# Minibinder variants against a Streptomyces restriction endonuclease

Target, a restriction endonuclease from Streptomyces: MSPTPNGPAEAGLGTRTVAEAVGNDPAVWAFAAMKDAPGHLQAVVLAVMNTAHELDAVQRHLLDDVVRAIEELSKTEAGTDSLRATDGLLGDRGARIECLAVRRGELLRRLDAHLALYQAANSGPQPPTAPTRTAGTAHPADSPPQARGPRR

Starting binder: LRRFVEEVLRELIRYPKQSLTPLAMFLFQNVYPESEEEVEEIVREVEEVVREFIARHPELSGITEEKIEEALDFVELMLEYKVRQARAARA

All structures and binding outcomes here were predicted by computation, and none was measured.

## 1. p.Pro16Gly/p.Leu77Val

The paired replacements p.Pro16Gly/p.Leu77Val were predicted to be tolerated, leaving binding about the same. In a binder loop, Pro16 had no stable contact, while glycine grazed target Ala9. On binder helix 4, the smaller Val77 kept leucine's hydrophobic contacts with target Phe31 and Met34. The starting design was retained.

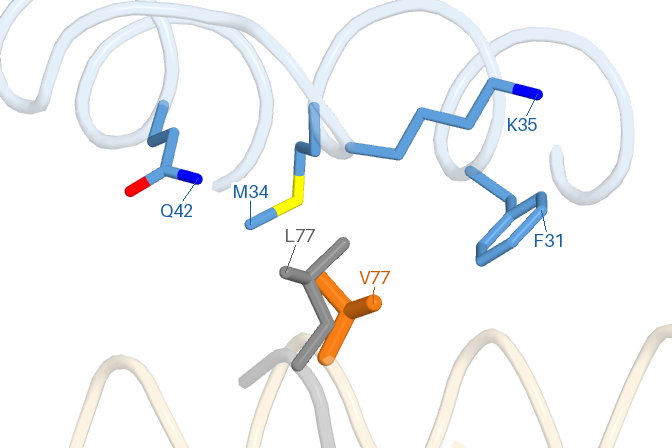
Close-up of p.Leu77Val, with the old side chain in gray, the new one in orange, and target Phe31, Met34, Lys35 and Gln42 in blue. Here and below, any dashes link polar atoms that lie close in one sampled model; the text counts only contacts that most of the models share.

## 2. p.Phe74Leu

With p.Phe74Leu, the design was predicted to bind better. Phe74, on binder helix 4, had rested against target Ala30 and Phe31; leucine kept both and also reached Ala27. The binder shifted, and its Tyr81 lost contact with target Ala43. A smaller aliphatic side chain may have fitted this helical surface more easily than a rigid ring. Leu74 was carried forward.

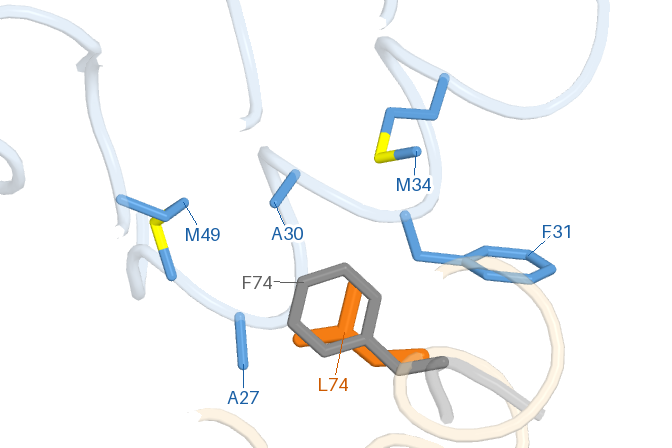
The p.Phe74Leu replacement beside target Ala27, Ala30, Phe31, Met34 and Met49.

## 3. p.Met78Trp

The modelled interaction got far weaker with p.Met78Trp. Methionine on binder helix 4 had lain against target Leu46, but the tryptophan variant could not be placed reliably on the target. The bulky indole probably did not fit a space suited to a slender, flexible chain. Met78 stayed.

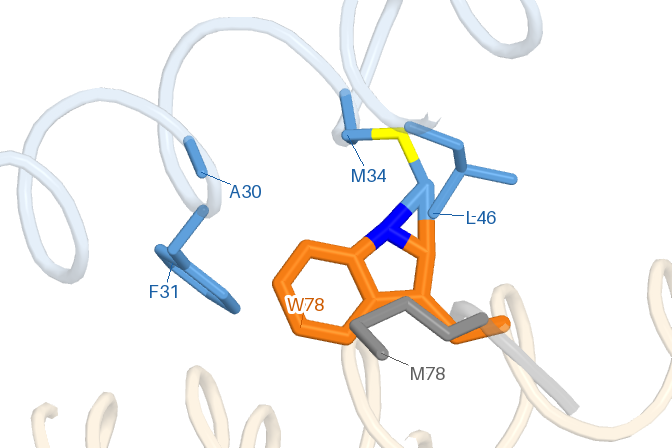
The p.Met78Trp replacement with target Ala30, Phe31, Met34 and Leu46.

## 4. p.Leu77Thr

The p.Leu77Thr replacement was predicted to be severely damaging. Binder Leu77 had touched target Phe31 and Met34, whereas threonine gave no dependable binding arrangement. Similarly shaped valine had been tolerated in variant 1, which suggested that the problem was a polar hydroxyl against this hydrophobic patch. Leu77 was kept.

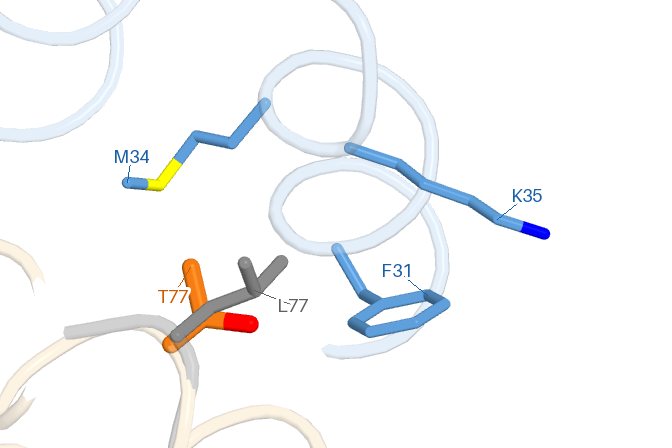
The p.Leu77Thr variant overlaid on the earlier design's pose, with target Phe31, Met34 and Lys35.

## 5. p.Gln29Asn

Shortening a side chain on binder helix 2 through p.Gln29Asn was predicted to be advantageous. Both amides formed a hydrogen bond with target Asn50, and binder Tyr81 regained its contact with target Ala43. With one methylene fewer, asparagine may have held the bond at a better spacing or a smaller cost in flexibility. Asn29 joined Leu74 in the best design so far.

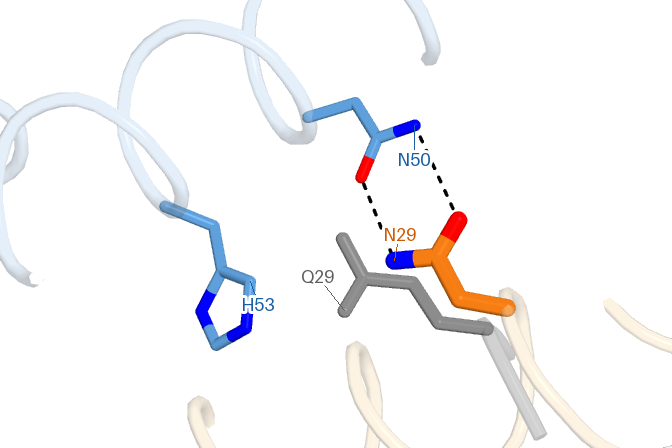
The p.Gln29Asn replacement beside target Asn50 and His53.

## 6. p.Asn29His/p.Asp73Met

The p.Asn29His/p.Asp73Met variant was predicted to bind far worse and was dropped. Binder His29 preserved the hydrogen bond to target Asn50 and added contact with His53. Binder Met73 lay against target Phe31, as aspartate had. These contacts did not explain the loss, and neither replacement could be blamed individually.

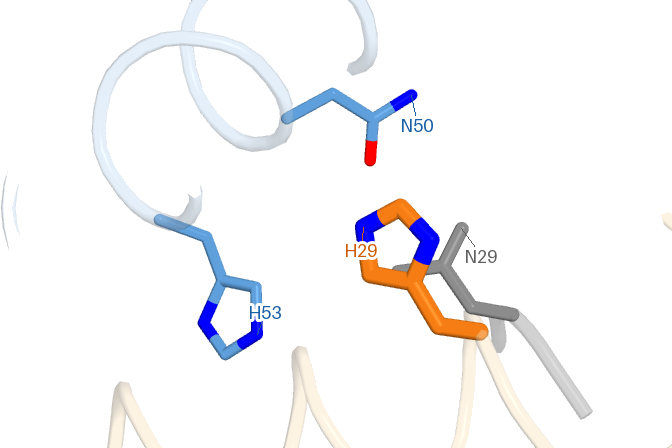
The p.Asn29His replacement with target Asn50 and His53.

## 7. p.Leu74Phe/p.Arg84Lys

Together, p.Leu74Phe/p.Arg84Lys made the modelled interaction much weaker. Binder Phe74 kept leucine's contacts and added target Met49, while Lys84 lost arginine's hydrogen bond to target Gln42. As the binder shifted, its Ser19 and Thr21 gained hydrogen bonds to target Asp25, Thr21 also bonded to the target Ala27 backbone, and Tyr81 left target Ala43.

Given variant 2, the returning ring plausibly contributed, although the two effects were not separated. Neither replacement was kept.

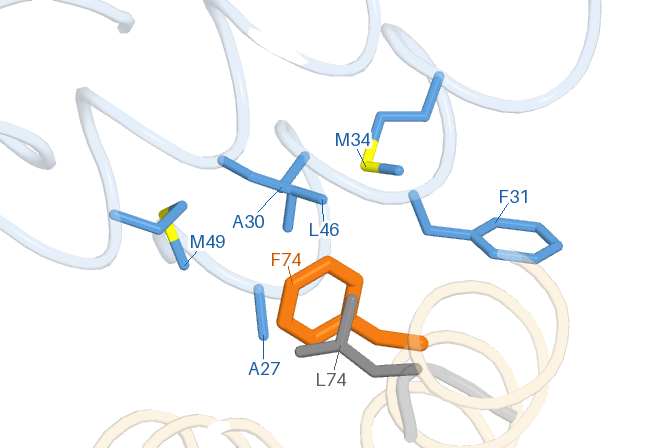
The p.Leu74Phe replacement among target Ala27, Ala30, Phe31, Met34, Leu46 and Met49.

## 8. p.Lys67Tyr

Predicted binding was far worse with p.Lys67Tyr. Lysine on binder helix 4 had no lasting contact, whereas tyrosine formed a hydrogen bond with target Asp25 and leaned against both Asp25 and Val28. The binder moved, again separating its Tyr81 from target Ala43. The new contacts may have come at the expense of the overall fit. Lys67 remained.

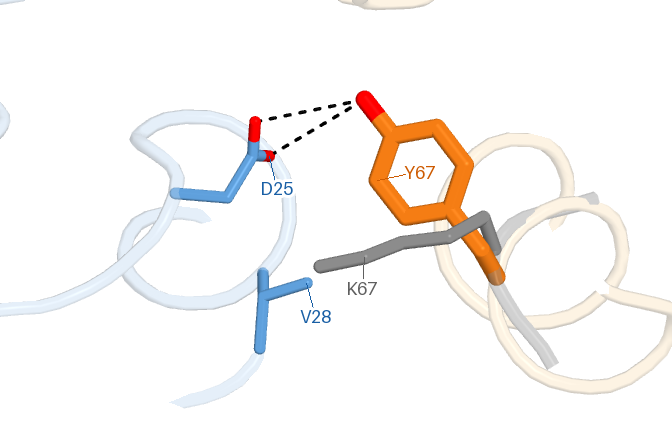
The p.Lys67Tyr replacement near target Asp25 and Val28, with the old binder overlaid on the new pose.

## 9. p.Pro22Gly/p.Asp73Arg

The combination p.Pro22Gly/p.Asp73Arg was predicted to be damaging and was set aside. Before and after, binder residue 22 only brushed target His53, and binder residue 73 sat against target Phe31. The contacts therefore offered no explanation. Glycine may have loosened binder helix 2, or the charge reversal may have been unfavorable.

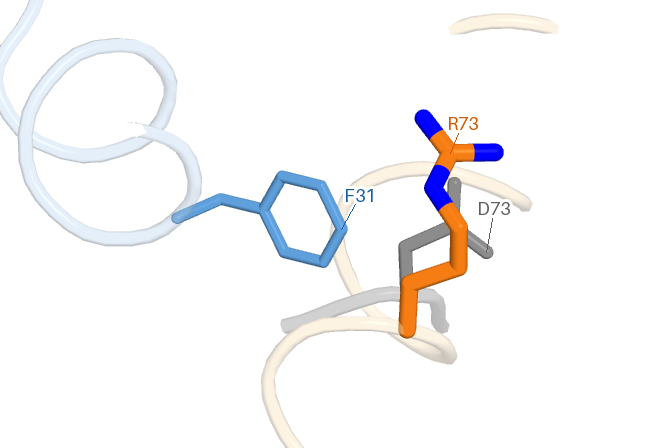
The p.Asp73Arg replacement next to target Phe31.

## 10. p.Leu77Gln

With p.Leu77Gln, the modelled interaction weakened sharply. In the best design so far, Leu77 met target Phe31, Met34 and Lys35; with glutamine, the binder's placement became uncertain. Glutamine and threonine differ in shape but are both polar, strengthening the inference that this patch needed a nonpolar partner. Leucine was retained.

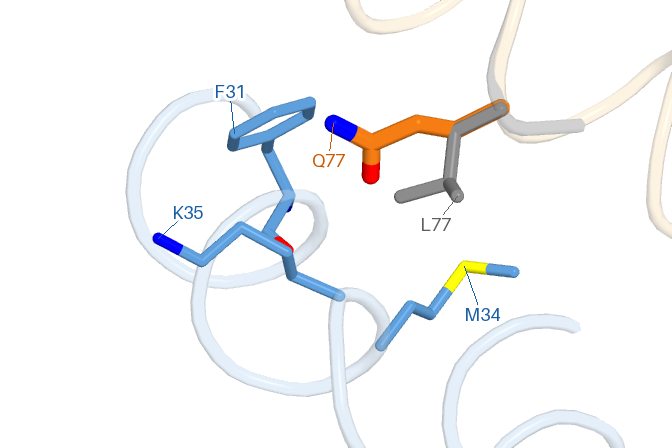
The p.Leu77Gln variant superimposed on the earlier design's pose, beside target Phe31, Met34 and Lys35.

## 11. p.Met25Val

The p.Met25Val variant was predicted to bind much worse. From binder helix 2, methionine had spanned target Met49, Asn50 and His53, but valine yielded no trustworthy complex. Its short, beta-branched side chain probably lacked the reach, and may also have suited the helix less well. Met25 stayed.

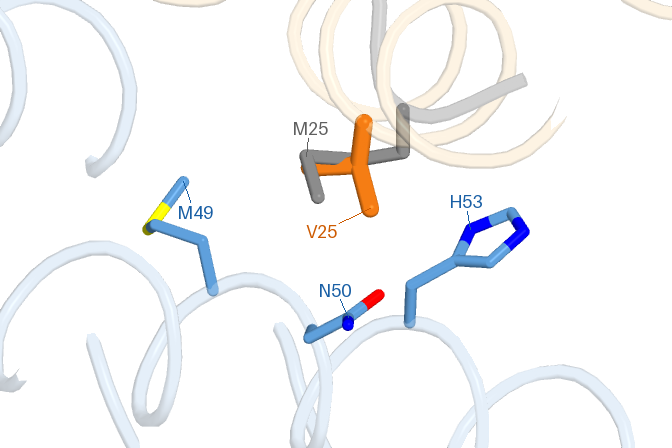
The p.Met25Val replacement with target Met49, Asn50 and His53.

## 12. p.Arg84Asn

The modelled interaction was essentially unchanged by p.Arg84Asn. Arginine on binder helix 4 had formed a hydrogen bond with target Gln42; the shorter asparagine made no persistent contact, and the binder shifted. That bond apparently contributed little, which made its loss a less likely explanation for variant 7. The best design so far kept Arg84.

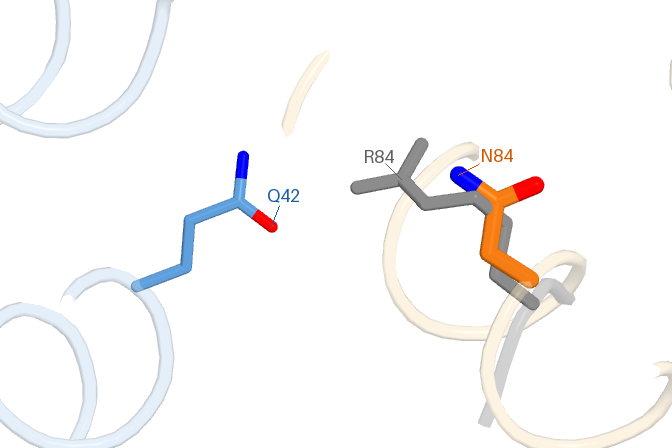
The p.Arg84Asn replacement and target Gln42.

## 13. p.Leu74Thr

Introducing p.Leu74Thr was predicted to be highly damaging. Binder Leu74 had covered target Ala27, Ala30 and Phe31, and no reliable placement emerged with threonine. Smaller and more polar, threonine probably covered this hydrophobic surface poorly, so the benefit of shrinking from phenylalanine seemed to have limits. Leu74 was kept.

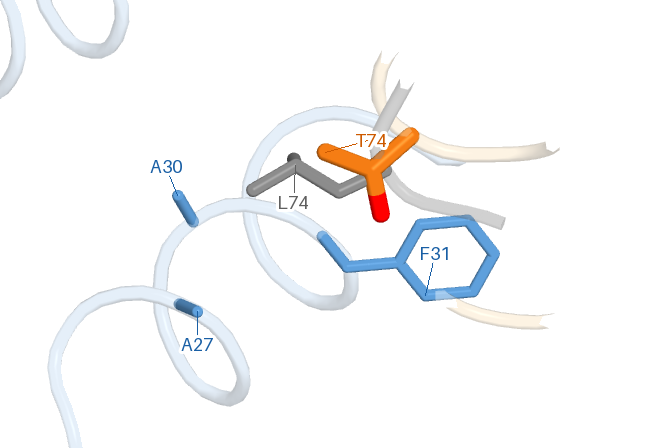
The p.Leu74Thr replacement beside target Ala27, Ala30 and Phe31.

## 14. p.Pro22Arg

The design carrying p.Pro22Arg was predicted to bind worse. Arginine made fuller contact with target His53 than proline had, and a shift brought binder Thr21 against target Ala27. However, the new positive charge lay near target Arg60. Repulsion may have outweighed the added contacts, and losing proline's rigidity may also have mattered. Pro22 remained.

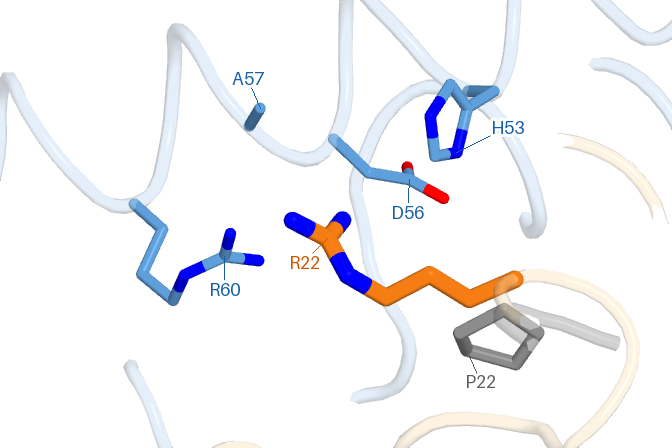
The p.Pro22Arg replacement with target His53, Asp56, Ala57 and Arg60.

## 15. p.Pro16Gly/p.Leu77Val

Applied to the design containing Leu74 and Asn29, p.Pro16Gly/p.Leu77Val made the modelled interaction stronger. Binder Pro16 had by now settled against target Ala9, whereas glycine only skimmed Pro8 and Ala9. Binder Val77 kept target Phe31 and Met34 but gave up Lys35. Binder Lys17 gained a hydrogen bond to the target Glu10 backbone, and binder Glu70 gained contact with target Val28.

Glycine may have freed the loop to form that bond, although neither replacement was tested alone. The same pair had been neutral in variant 1, so its value appeared to depend on the surrounding design. Both replacements were carried forward.

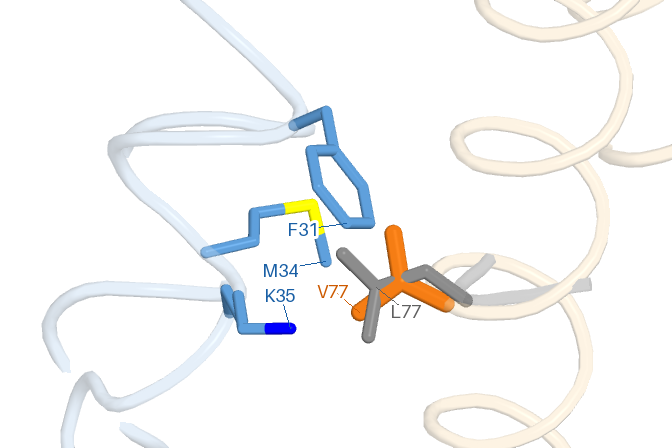
The p.Leu77Val replacement beside target Phe31, Met34 and Lys35.

## Overall best design

Variant 15 was the overall best, carrying p.Pro16Gly/p.Gln29Asn/p.Phe74Leu/p.Leu77Val. It was predicted to bind far better than the starting binder, and its interface was modelled with confidence.

Final binder: LRRFVEEVLRELIRYGKQSLTPLAMFLFNNVYPESEEEVEEIVREVEEVVREFIARHPELSGITEEKIEEALDLVEVMLEYKVRQARAARA

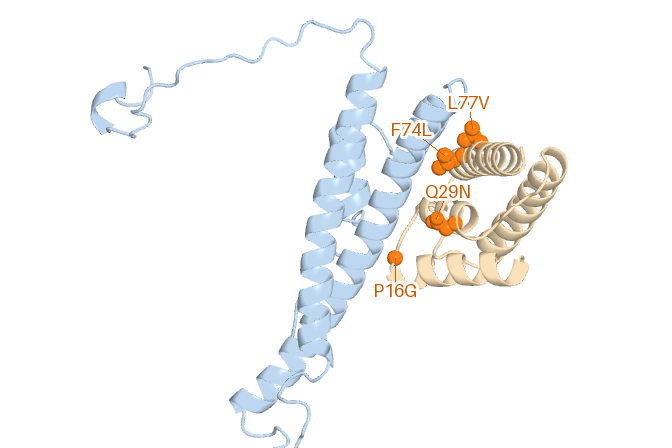
The whole final complex, with the target in pale blue, the binder in pale orange, and side chains that differ from the start as orange spheres.

## What the predictions favored

The predictions favored a largely hydrophobic face built from binder helices 2 and 4. Leu74 suited target Ala27, Ala30 and Phe31, while valine or leucine at binder position 77 suited target Phe31 and Met34. Long, flexible methionines were preferred at binder position 25, against target Met49, Asn50 and His53, and at position 78, against target Leu46. Binder Phe28 and Tyr81 also met target Leu46, and binder Tyr15 met target Arg60, but these aromatics were never varied.

Around that face, the predictions favored a short amide at binder position 29 for bonding to target Asn50. Gly16 paired with Val77 helped once Leu74 and Asn29 were present, while binder Arg84 appeared dispensable.

Binder choices to avoid were polar side chains at 74 or 77, aromatic bulk at 67, 74 or 78, a short branched residue at 25, and arginine at 22 near target Arg60. Preserving the fit of the hydrophobic face appeared to matter more than adding contacts around it.